User: A phenylalanine ringed by methionines marks this site on a sterol-binding domain protein. What suits an antibody Fv there?

Target: MSNNTLEKLKARFNPEAAKGMNEVFQFHFSDAGSYYLNIQDGTLDVQEGEHDDPSVSLSLTTDTLKGIMSGDINGMTAFMTGKLKATGNVMLATKLTSLFPSE

Starting Fv: VH: QVQLQQSGPRLVRPSQTLSLTCAISGDSITAAFISWSWIRQSPSRGLEWLGRTFYVERWHNDYAVSVKSRITVNPDTSRNQFTLQLNSVTPEDTALYYCARVDVLKNMIDIWGQGTLVTVSS VL: QSALTQPASVSGSPGQSITISCTGTSSDVERIESVSWYQQHPDKAPKVLLYEVTKRASGVSSRFSGSKSGNTASLTISGLQAEDQADYHCSSLYRGPDIVFGGGTKLTVL

In silico complex, binder last:
């Protein structure tokens, strides 16, 4: 599973892209548990479980997230093909690559 | 205001290729979060999605399993249009064909072309 | 067979309310949350009425409303008028590139 994926996500966080952002990204992994990212004006807090009022909820596999983070999968293509499902403020999902850029 | 204008032959003989064109005005064929689909309608089958094209860094296509071996959807950016080619048609391909603009963010088909009734007959 | 089931026909008198159902499989609640509804008059292309179950497309009368319960989405037309006589289709785009349609419902205004 992907404790490793979440640790890699934390390490990739770009505070500059998160300036002025106060949003909660809920993740539902079909091959793992649920986690949410609380982003508050350039800071990131990651918690296990369900947030009561997320800004956007994202459903995908950990492999799809790995592919998006590595650049092997284009996030917009994943959304357009249904590998990444999003509800709520769906436009926030398009910011994942700027919030967590690949090296 | 976005409009879709269809053109193409209305009679096609069995075993030939059905070919239709959809011209887009008021929007770009590369618009974000938009896919461009072909859908047909017949009394026996109702509405049936056939395939789509969309642009994210490059062109992508998806086709319905039922026609995947015979269908091609081609975008033409310079003319702001997309085409349907359906090979090896039979009388069962007789239908009213629509092109459609699909808003993937809202999960809806927001603009339909006027429809082209294509008859496949000897 | 369509993954979305609609009644073949419904009827109502002017001024009444009618409801058209669109039922998915019991295990596919997410598909119902993306249901959109289309009105099609004879010899015309379909026109979107609702998307994401309850949201009205631009310019659509508030007489058209949507709801869901379990694996069923519903279209309700209140204050039925003669021009509402048409075919009504539900559709879902959720779970991939395919667009899934219901079988359609013919509404007759008596």
């Amino acid at each position: 599973m992907s404790n490793n994926t979440l640790e890699k996500l934390k390490a990739r966080f770009n505070p500059e892209a998160a300036k002025g952002m106060n949003e909660v990204f809920q993740f539902h992994f079909s091959d793992a548990g649920s986690y949410y990212l609380n982003i508050q004006d350039g800071t990131l807090d990651v918690q296990e479980g369900e947030h009561d009022d997320p800004s956007v909820s994202l459903s995908l596999t950990t492999d799809t997230l790995k592919g998006i983070m590595s650049g092997d999968i284009n996030g917009m293509t994943a959304f357009m093909t249904g590998k990444l499902k999003a509800t709520g403020n769906v436009m926030l999902a398009t910011k994942l690559t700027s919030l967590f850029p690949s090296e | 205001q976005v409009q879709l204008q269809q053109s193409g032959p209305r009679l096609v003989r069995p075993s030939q290729t059905l070919s239709l064109t959809c011209a887009i005005s008021g929007d770009s064929i590369t618009a974000a979060f938009i896919s461009w689909s072909w859908i047909r309608q017949s009394p026996s089958r109702g509405l049936e999605w056939l395939g789509r094209t969309f642009y994210v860094e490059r062109w992508h296509n998806d086709y319905a399993v039922s026609v995947k071996s015979r269908i091609t959807v081609n975008p033409d950016t310079s003319r702001n249009q997309f085409t349907l080619q359906l090979n090896s048609v039979t009388p069962e391909d007789t239908a009213l064909y629509y092109c459609a603009r699909v808003d993937v963010l809202k999960n809806m088909i927001d603009i339909w072309g006027q429809g082209t009734l294509v008859t496949v007959s000897s | 067979q369509s993954a979305l089931t609609q009644p073949a026909s419904v009827s109502g008198s002017p001024g009444q309310s009618i409801t058209i159902s669109c039922t998915g499989t019991s295990s596919d609640v997410e598909r119902i949350e993306s249901v959109s509804w289309y009105q099609q008059h004879p010899d015309k292309a379909p026109k979107v009425l609702l998307y994401e179950v309850t949201k009205r497309a631009s310019g659509v009368s508030s007489r058209f409303s949507g709801s869901k319960s379990g694996n069923t989405a519903s279209l309700t037309i209140s204050g039925l008028q003669a021009e509402d006589q048409a075919d009504y289709h539900c559709s879902s785009l959720y779970r991939g590139p395919d667009i899934v349609f219901g079988g359609g419902t013919k509404l007759t205004v008596l």

Expert: Every structure and binding verdict here comes from computation rather than experiment. Numbering is sequential along each chain, and residues without a heavy-chain or light-chain label are the target's.

User: Heavy-chain V104 rests on F79 and M80, light-chain E30 grazes K85, and light-chain S34 has no steady partner. Good or bad for binding: heavy-chain V104K with light-chain E30R and S34Y?

Expert: Good, by prediction, so this becomes the running best. The lysine keeps both contacts, the arginine meets H28 and salt-bridges E50, and the tyrosine covers K85 through T87. The pose shifts, and both light-chain Y34 and heavy-chain N107 hydrogen-bond to the A86 backbone. Complementary charge and better strand coverage probably help, though no swap is isolated.

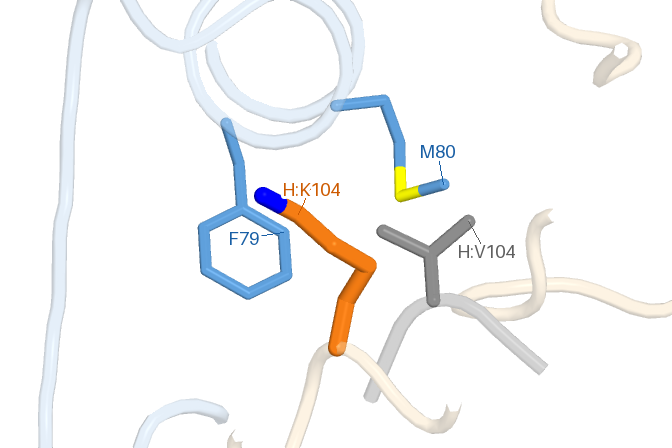
Heavy-chain V104K beside F79 and M80, with the old side chain gray, the new one orange and target residues blue. Each close-up shows one of several predicted models, with close polar atoms joined by dashes; the description keeps to bonds found in a majority of the models.

User: Heavy-chain I34 grazes M80, heavy-chain L105 contacts F79 and V90, and light-chain E52 touches T87 and bonds to the G88 backbone. Is the variant with heavy-chain I34M and L105W plus light-chain E52Q stronger or weaker than the running best?

Expert: Far weaker, as predicted binding goes. No reliable pose emerges, so contacts cannot explain it. Tryptophan may be too bulky here.

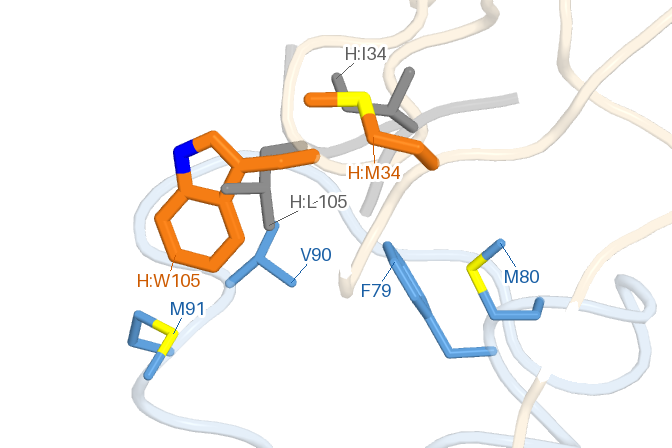
Heavy-chain L105W and I34M with F79, M80, V90 and M91.

User: Heavy-chain V56 sits against M76, T77 and M80, light-chain R30 engages H28 and E50, and light-chain K55 brushes G88. What are heavy-chain V56N and light-chain R30S and K55S likely to do to binding?

Expert: Likely diminish it sharply, in the prediction. The Fv has no dependable placement, perhaps because it gives up nonpolar packing and a salt bridge together.

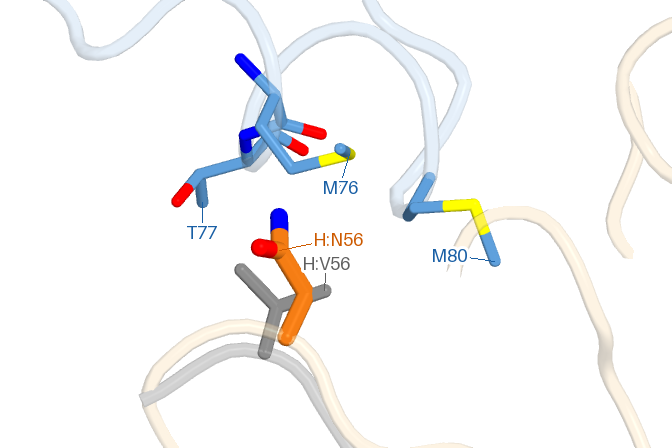
Heavy-chain V56N laid onto the earlier pose, near M76, T77 and M80.

User: Heavy-chain E57 skims N74 and T77, and light-chain G96 skims K85. Good or bad: heavy-chain E57H and light-chain G96Y, again with heavy-chain V56N?

Expert: Predicted to be very bad, with the pose again uncertain. Both steps put polar asparagine against methionines, which makes that swap a suspect without proving it responsible.

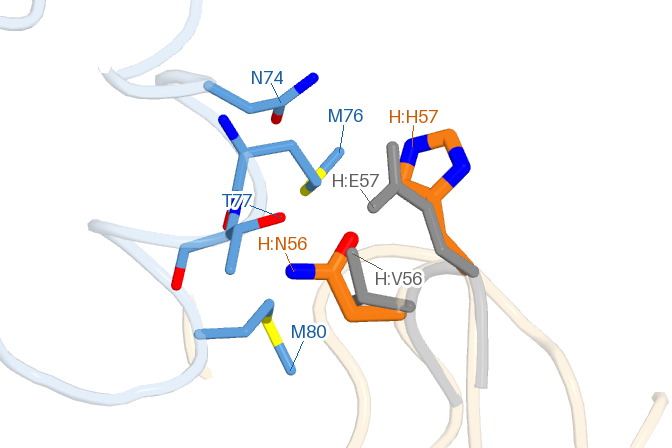
Heavy-chain V56N and E57H laid onto the earlier pose, near N74, M76, T77 and M80.

User: Heavy-chain F33 nestles against M76, F79 and M91, heavy-chain L105 against F79 and V90, and light-chain Y94 against K85. Stronger or weaker with heavy-chain F33Y and L105K plus light-chain Y94P?

Expert: Weaker, as computed. The tyrosine keeps the same partners and the proline's backbone bonds to K85, but the lysine trades F79 for M91, and light-chain bonds to A86 and G88 disappear. Charge may suit this greasy spot poorly.

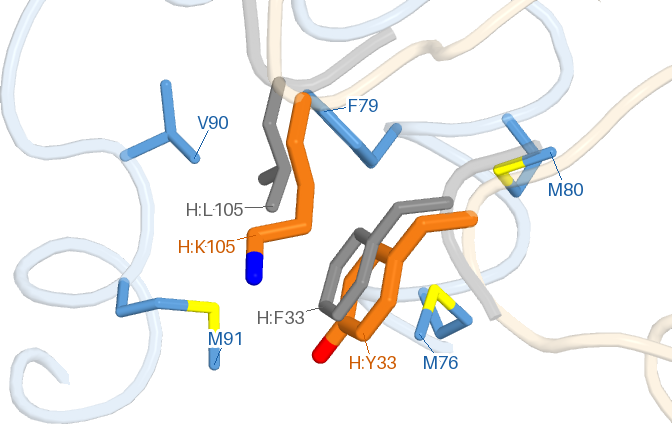
Heavy-chain F33Y and L105K among M76, F79, M80, V90 and M91.

User: Heavy-chain K104 lies on F79 and M80, heavy-chain E57 skims N74 and T77, and light-chain Y94 touches K85. What are heavy-chain E57D and K104R plus light-chain Y94W likely to do?

Expert: Likely cut predicted binding severely. The aspartate grazes N74 and the tryptophan keeps K85, but the arginine leaves F79 and approaches positively charged K85. Repulsion is a plausible cause, and heavy-chain N107 also loses its A86 bond.

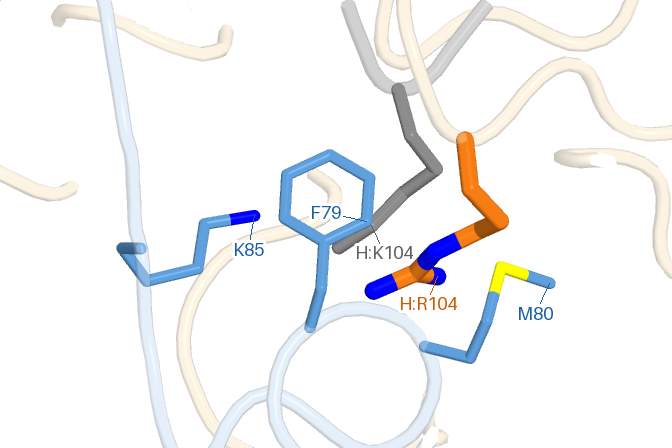
Heavy-chain K104R with F79, M80 and K85.

User: Heavy-chain H60 only just reaches T81. Good or bad: heavy-chain H60Y alone?

Expert: Good in the prediction, and it carries forward. Tyrosine settles against T81, probably because its larger ring spans the gap.

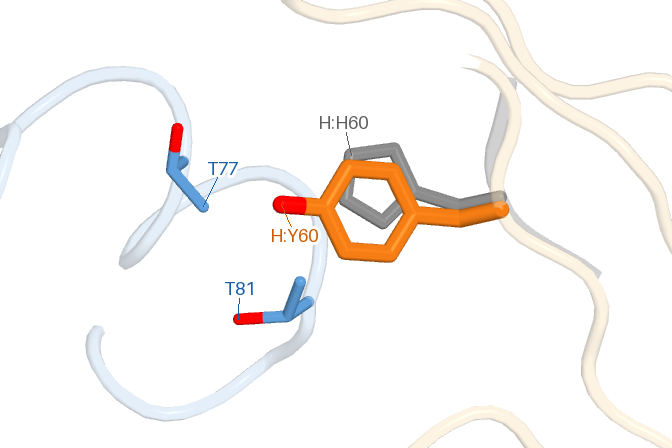
Heavy-chain H60Y beside T77 and T81.

User: Light-chain R30 now engages the target's H28, S34 and E50, light-chain Y34 covers K85 through T87, and light-chain Y94 holds K85. Stronger or weaker with light-chain R30Y, Y34D and Y94F?

Expert: Much weaker, as modelled. The new tyrosine finds no lasting partner, the aspartate merely brushes T87, and the phenylalanine keeps only a backbone bond to K85. Losing both salt bridge and strand coverage probably explains it.

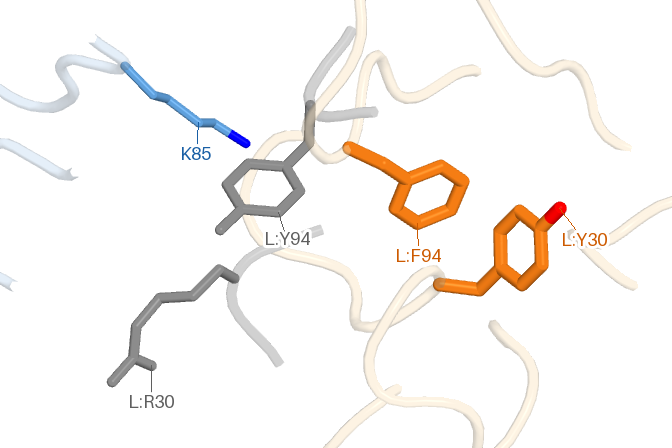
Light-chain R30Y and Y94F with K85, the old binder laid onto the new pose.

User: Heavy-chain I34 grazes M80, heavy-chain R52 bonds to the M80 backbone, and heavy-chain Y60 leans on T81. What are heavy-chain I34F, R52L and Y60S likely to do?

Expert: Likely reduce computed binding greatly. Phenylalanine still only grazes M80, while leucine and serine fall out of contact, apparently too short to reach the helix.

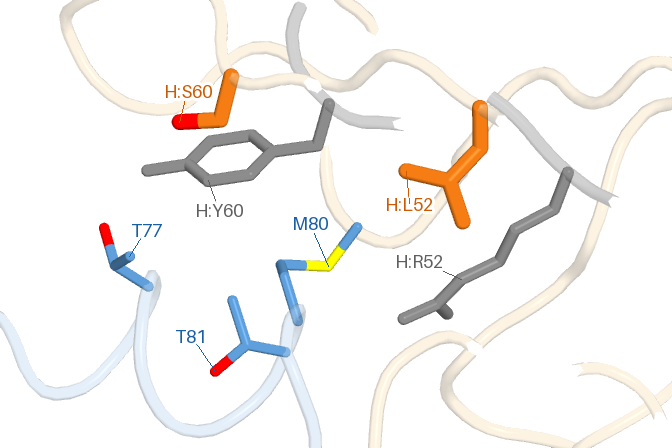
Heavy-chain Y60S and R52L near T77, M80 and T81.

User: Light-chain Y94 lies against K85 and bonds to it through the backbone. Good or bad: light-chain Y94W alone?

Expert: Neither, by prediction, so the running best stands. Tryptophan touches S59 as well as K85 but loses the hydrogen bond, possibly an even trade.

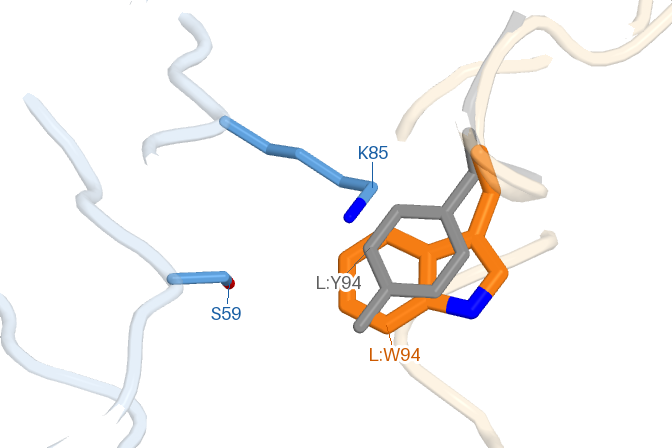
Light-chain Y94W beside S59 and K85.

User: Heavy-chain N107 bonds to A86, light-chain E33 skims H28 and T87, and light-chain Y94 holds K85. Stronger or weaker with heavy-chain N107R plus light-chain E33R and Y94D?

Expert: Predicted to be far weaker. The heavy-chain arginine keeps the A86 bond and the light-chain one meets T87, but the aspartate disengages. Light-chain R30 also loses its E50 salt bridge, perhaps displaced by the added positive charge nearby.

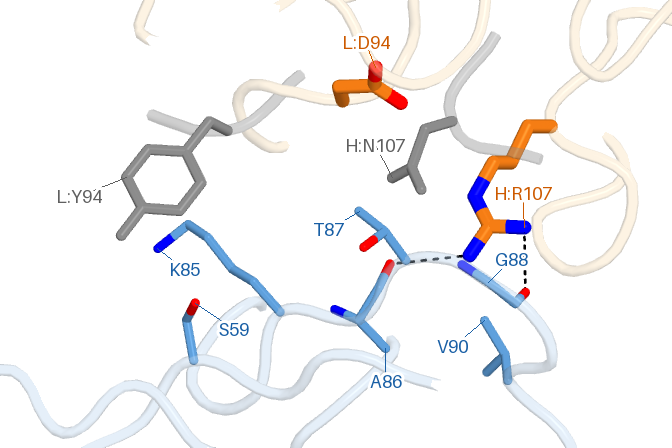
Heavy-chain N107R and light-chain Y94D around S59, K85, A86 and T87.

User: Heavy-chain F33 and K104 both press on F79 and nearby methionines, while light-chain Y34 covers the strand. What are heavy-chain F33G and K104G plus light-chain Y34A likely to do?

Expert: Likely diminish modelled binding a great deal. The glycines make only glancing contact and the alanine nothing steady, suggesting that these surfaces need substantial side chains.

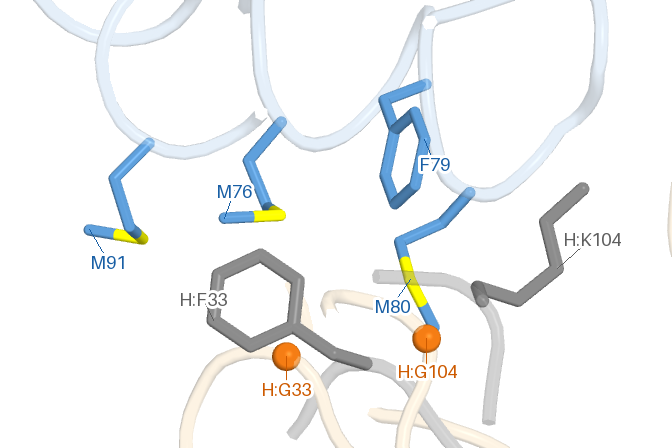
Heavy-chain F33G and K104G with M76, F79, M80 and M91.

User: Heavy-chain Y60 contacts T81, heavy-chain K104 spans F79 and M80, and light-chain R30 pairs with E50. Good or bad: heavy-chain Y60Q and K104A with light-chain R30Y?

Expert: Very bad, as computed. Glutamine bonds to T77, but alanine misses F79, tyrosine disengages, and both A86 bonds vanish. Light-chain R30Y has now accompanied two steep drops, hinting that the salt bridge matters.

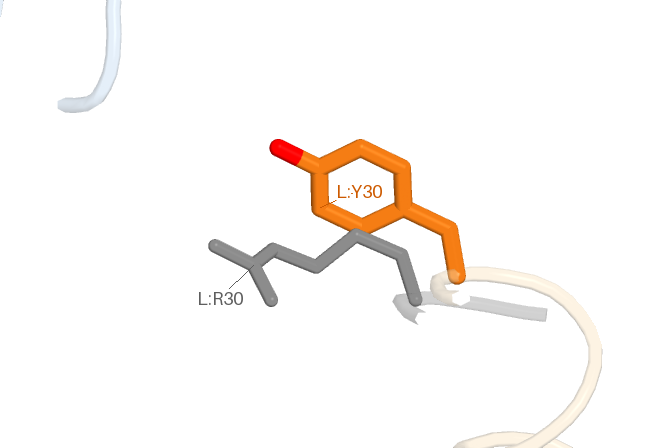
Light-chain R30Y, with the old binder laid onto the new pose and no target residue drawn.

User: Light-chain R95 brushes K85, and the light-chain G96 backbone bonds to it. Stronger or weaker with light-chain R95E and G96E, plus heavy-chain Y60Q beside T81 again?

Expert: Stronger in the prediction, making a new running best. Light-chain E96 meets G82 and heavy-chain K104 gains a bond to the F79 backbone, although light-chain E95 has no steady partner and heavy-chain Q60 only skims T77 and T81. Negative charge near K85 might help, but no new salt bridge appears and the credit cannot be divided.

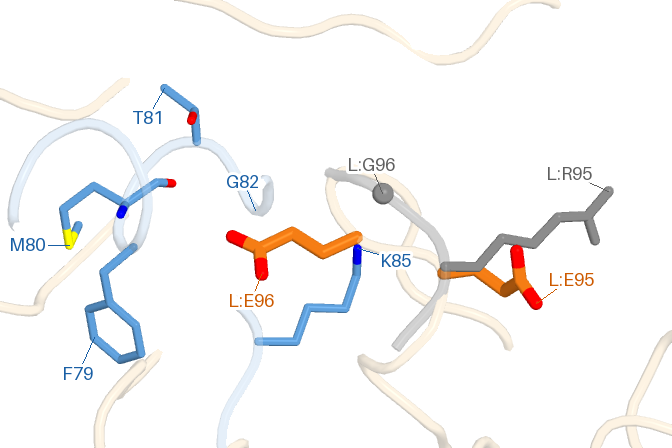
Light-chain G96E and R95E near T81, G82 and K85.

User: Heavy-chain N107 still bonds to the A86 backbone. What's heavy-chain N107D likely to do?

Expert: Likely diminish predicted binding sharply. Aspartate loses contact, and the bonds from light-chain Y34 to A86 and heavy-chain K104 to F79 go too. The backbone probably needs a hydrogen-bond donor, which asparagine and arginine offer and aspartate lacks.

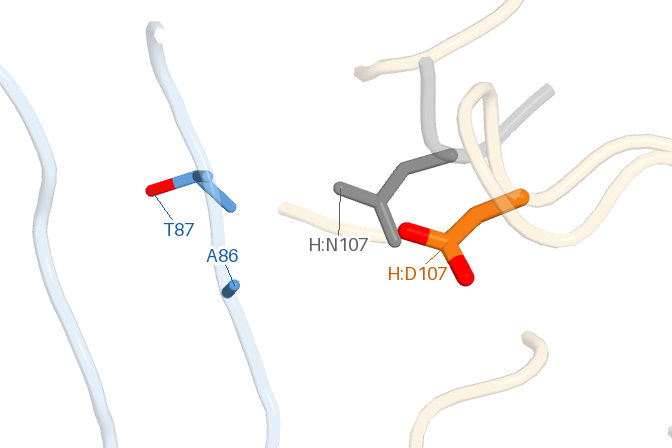
Heavy-chain N107D beside A86 and T87.

User: Heavy-chain Q60 skims T77 and T81, light-chain R31 has no stable contact, and light-chain Y94 now just grazes S59 and K85. Good or bad: heavy-chain Q60Y with light-chain R31I and Y94W?

Expert: Good, as modelled, and all three are kept. Tyrosine regains T81, tryptophan lies against S59 and K85, and isoleucine stays unengaged. Fuller aromatic packing may explain it. On their own earlier, this tyrosine helped and this tryptophan was neutral, but the background has since changed.

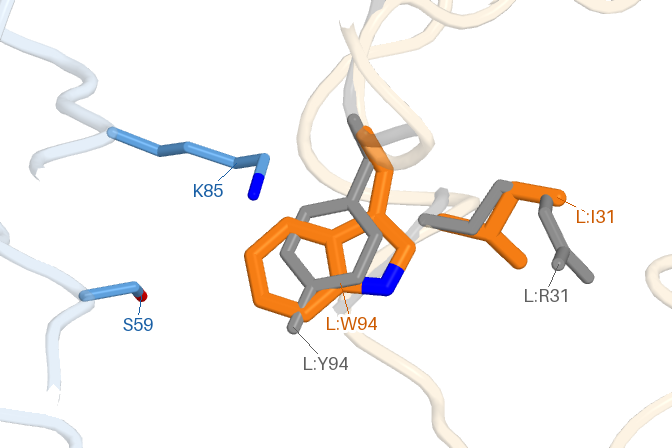
Light-chain Y94W and R31I with S59 and K85.

User: Which design comes out best overall?

Expert: That one, predicted to bind far better than the start, with a confidently modelled interface. It carries heavy-chain H60Y and V104K, and light-chain E30R, R31I, S34Y, Y94W, R95E and G96E.

Final Fv: VH: QVQLQQSGPRLVRPSQTLSLTCAISGDSITAAFISWSWIRQSPSRGLEWLGRTFYVERWYNDYAVSVKSRITVNPDTSRNQFTLQLNSVTPEDTALYYCARVDKLKNMIDIWGQGTLVTVSS VL: QSALTQPASVSGSPGQSITISCTGTSSDVRIIEYVSWYQQHPDKAPKVLLYEVTKRASGVSSRFSGSKSGNTASLTISGLQAEDQADYHCSSLWEEPDIVFGGGTKLTVL

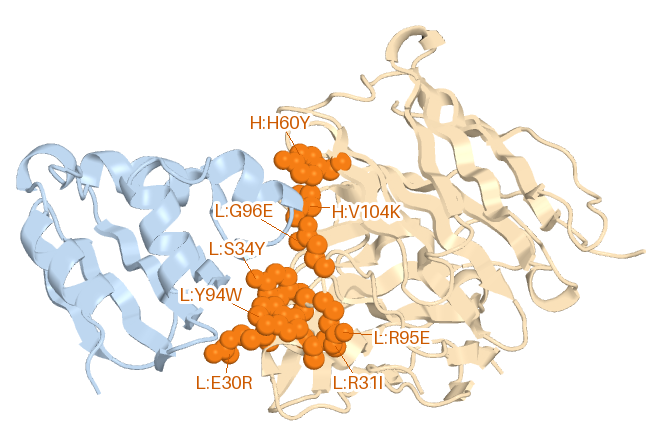
The final complex, target pale blue and binder pale orange, with side chains changed from the start as orange spheres.

User: So what does this target want from a binder?

Expert: Around F79 and the methionines, the predictions favor nonpolar packing from heavy-chain F33, F54, V56 and L105, with heavy-chain K104 reaching the F79 backbone and the ring of heavy-chain Y60 on T81. Along the strand, they favor hydrogen bonds to A86 from heavy-chain N107 and aromatic light-chain Y34, with light-chain E52 at T87 and G88. Positively charged light-chain R30 suits H28 and E50.

The clearest thing to avoid is aspartate at heavy-chain 107. Less certainly, since those swaps came in groups, the predictions disfavor shrinking the packing residues, making heavy-chain 56 or 105 polar, placing arginine at heavy-chain 104 near K85, and giving up the E50 salt bridge.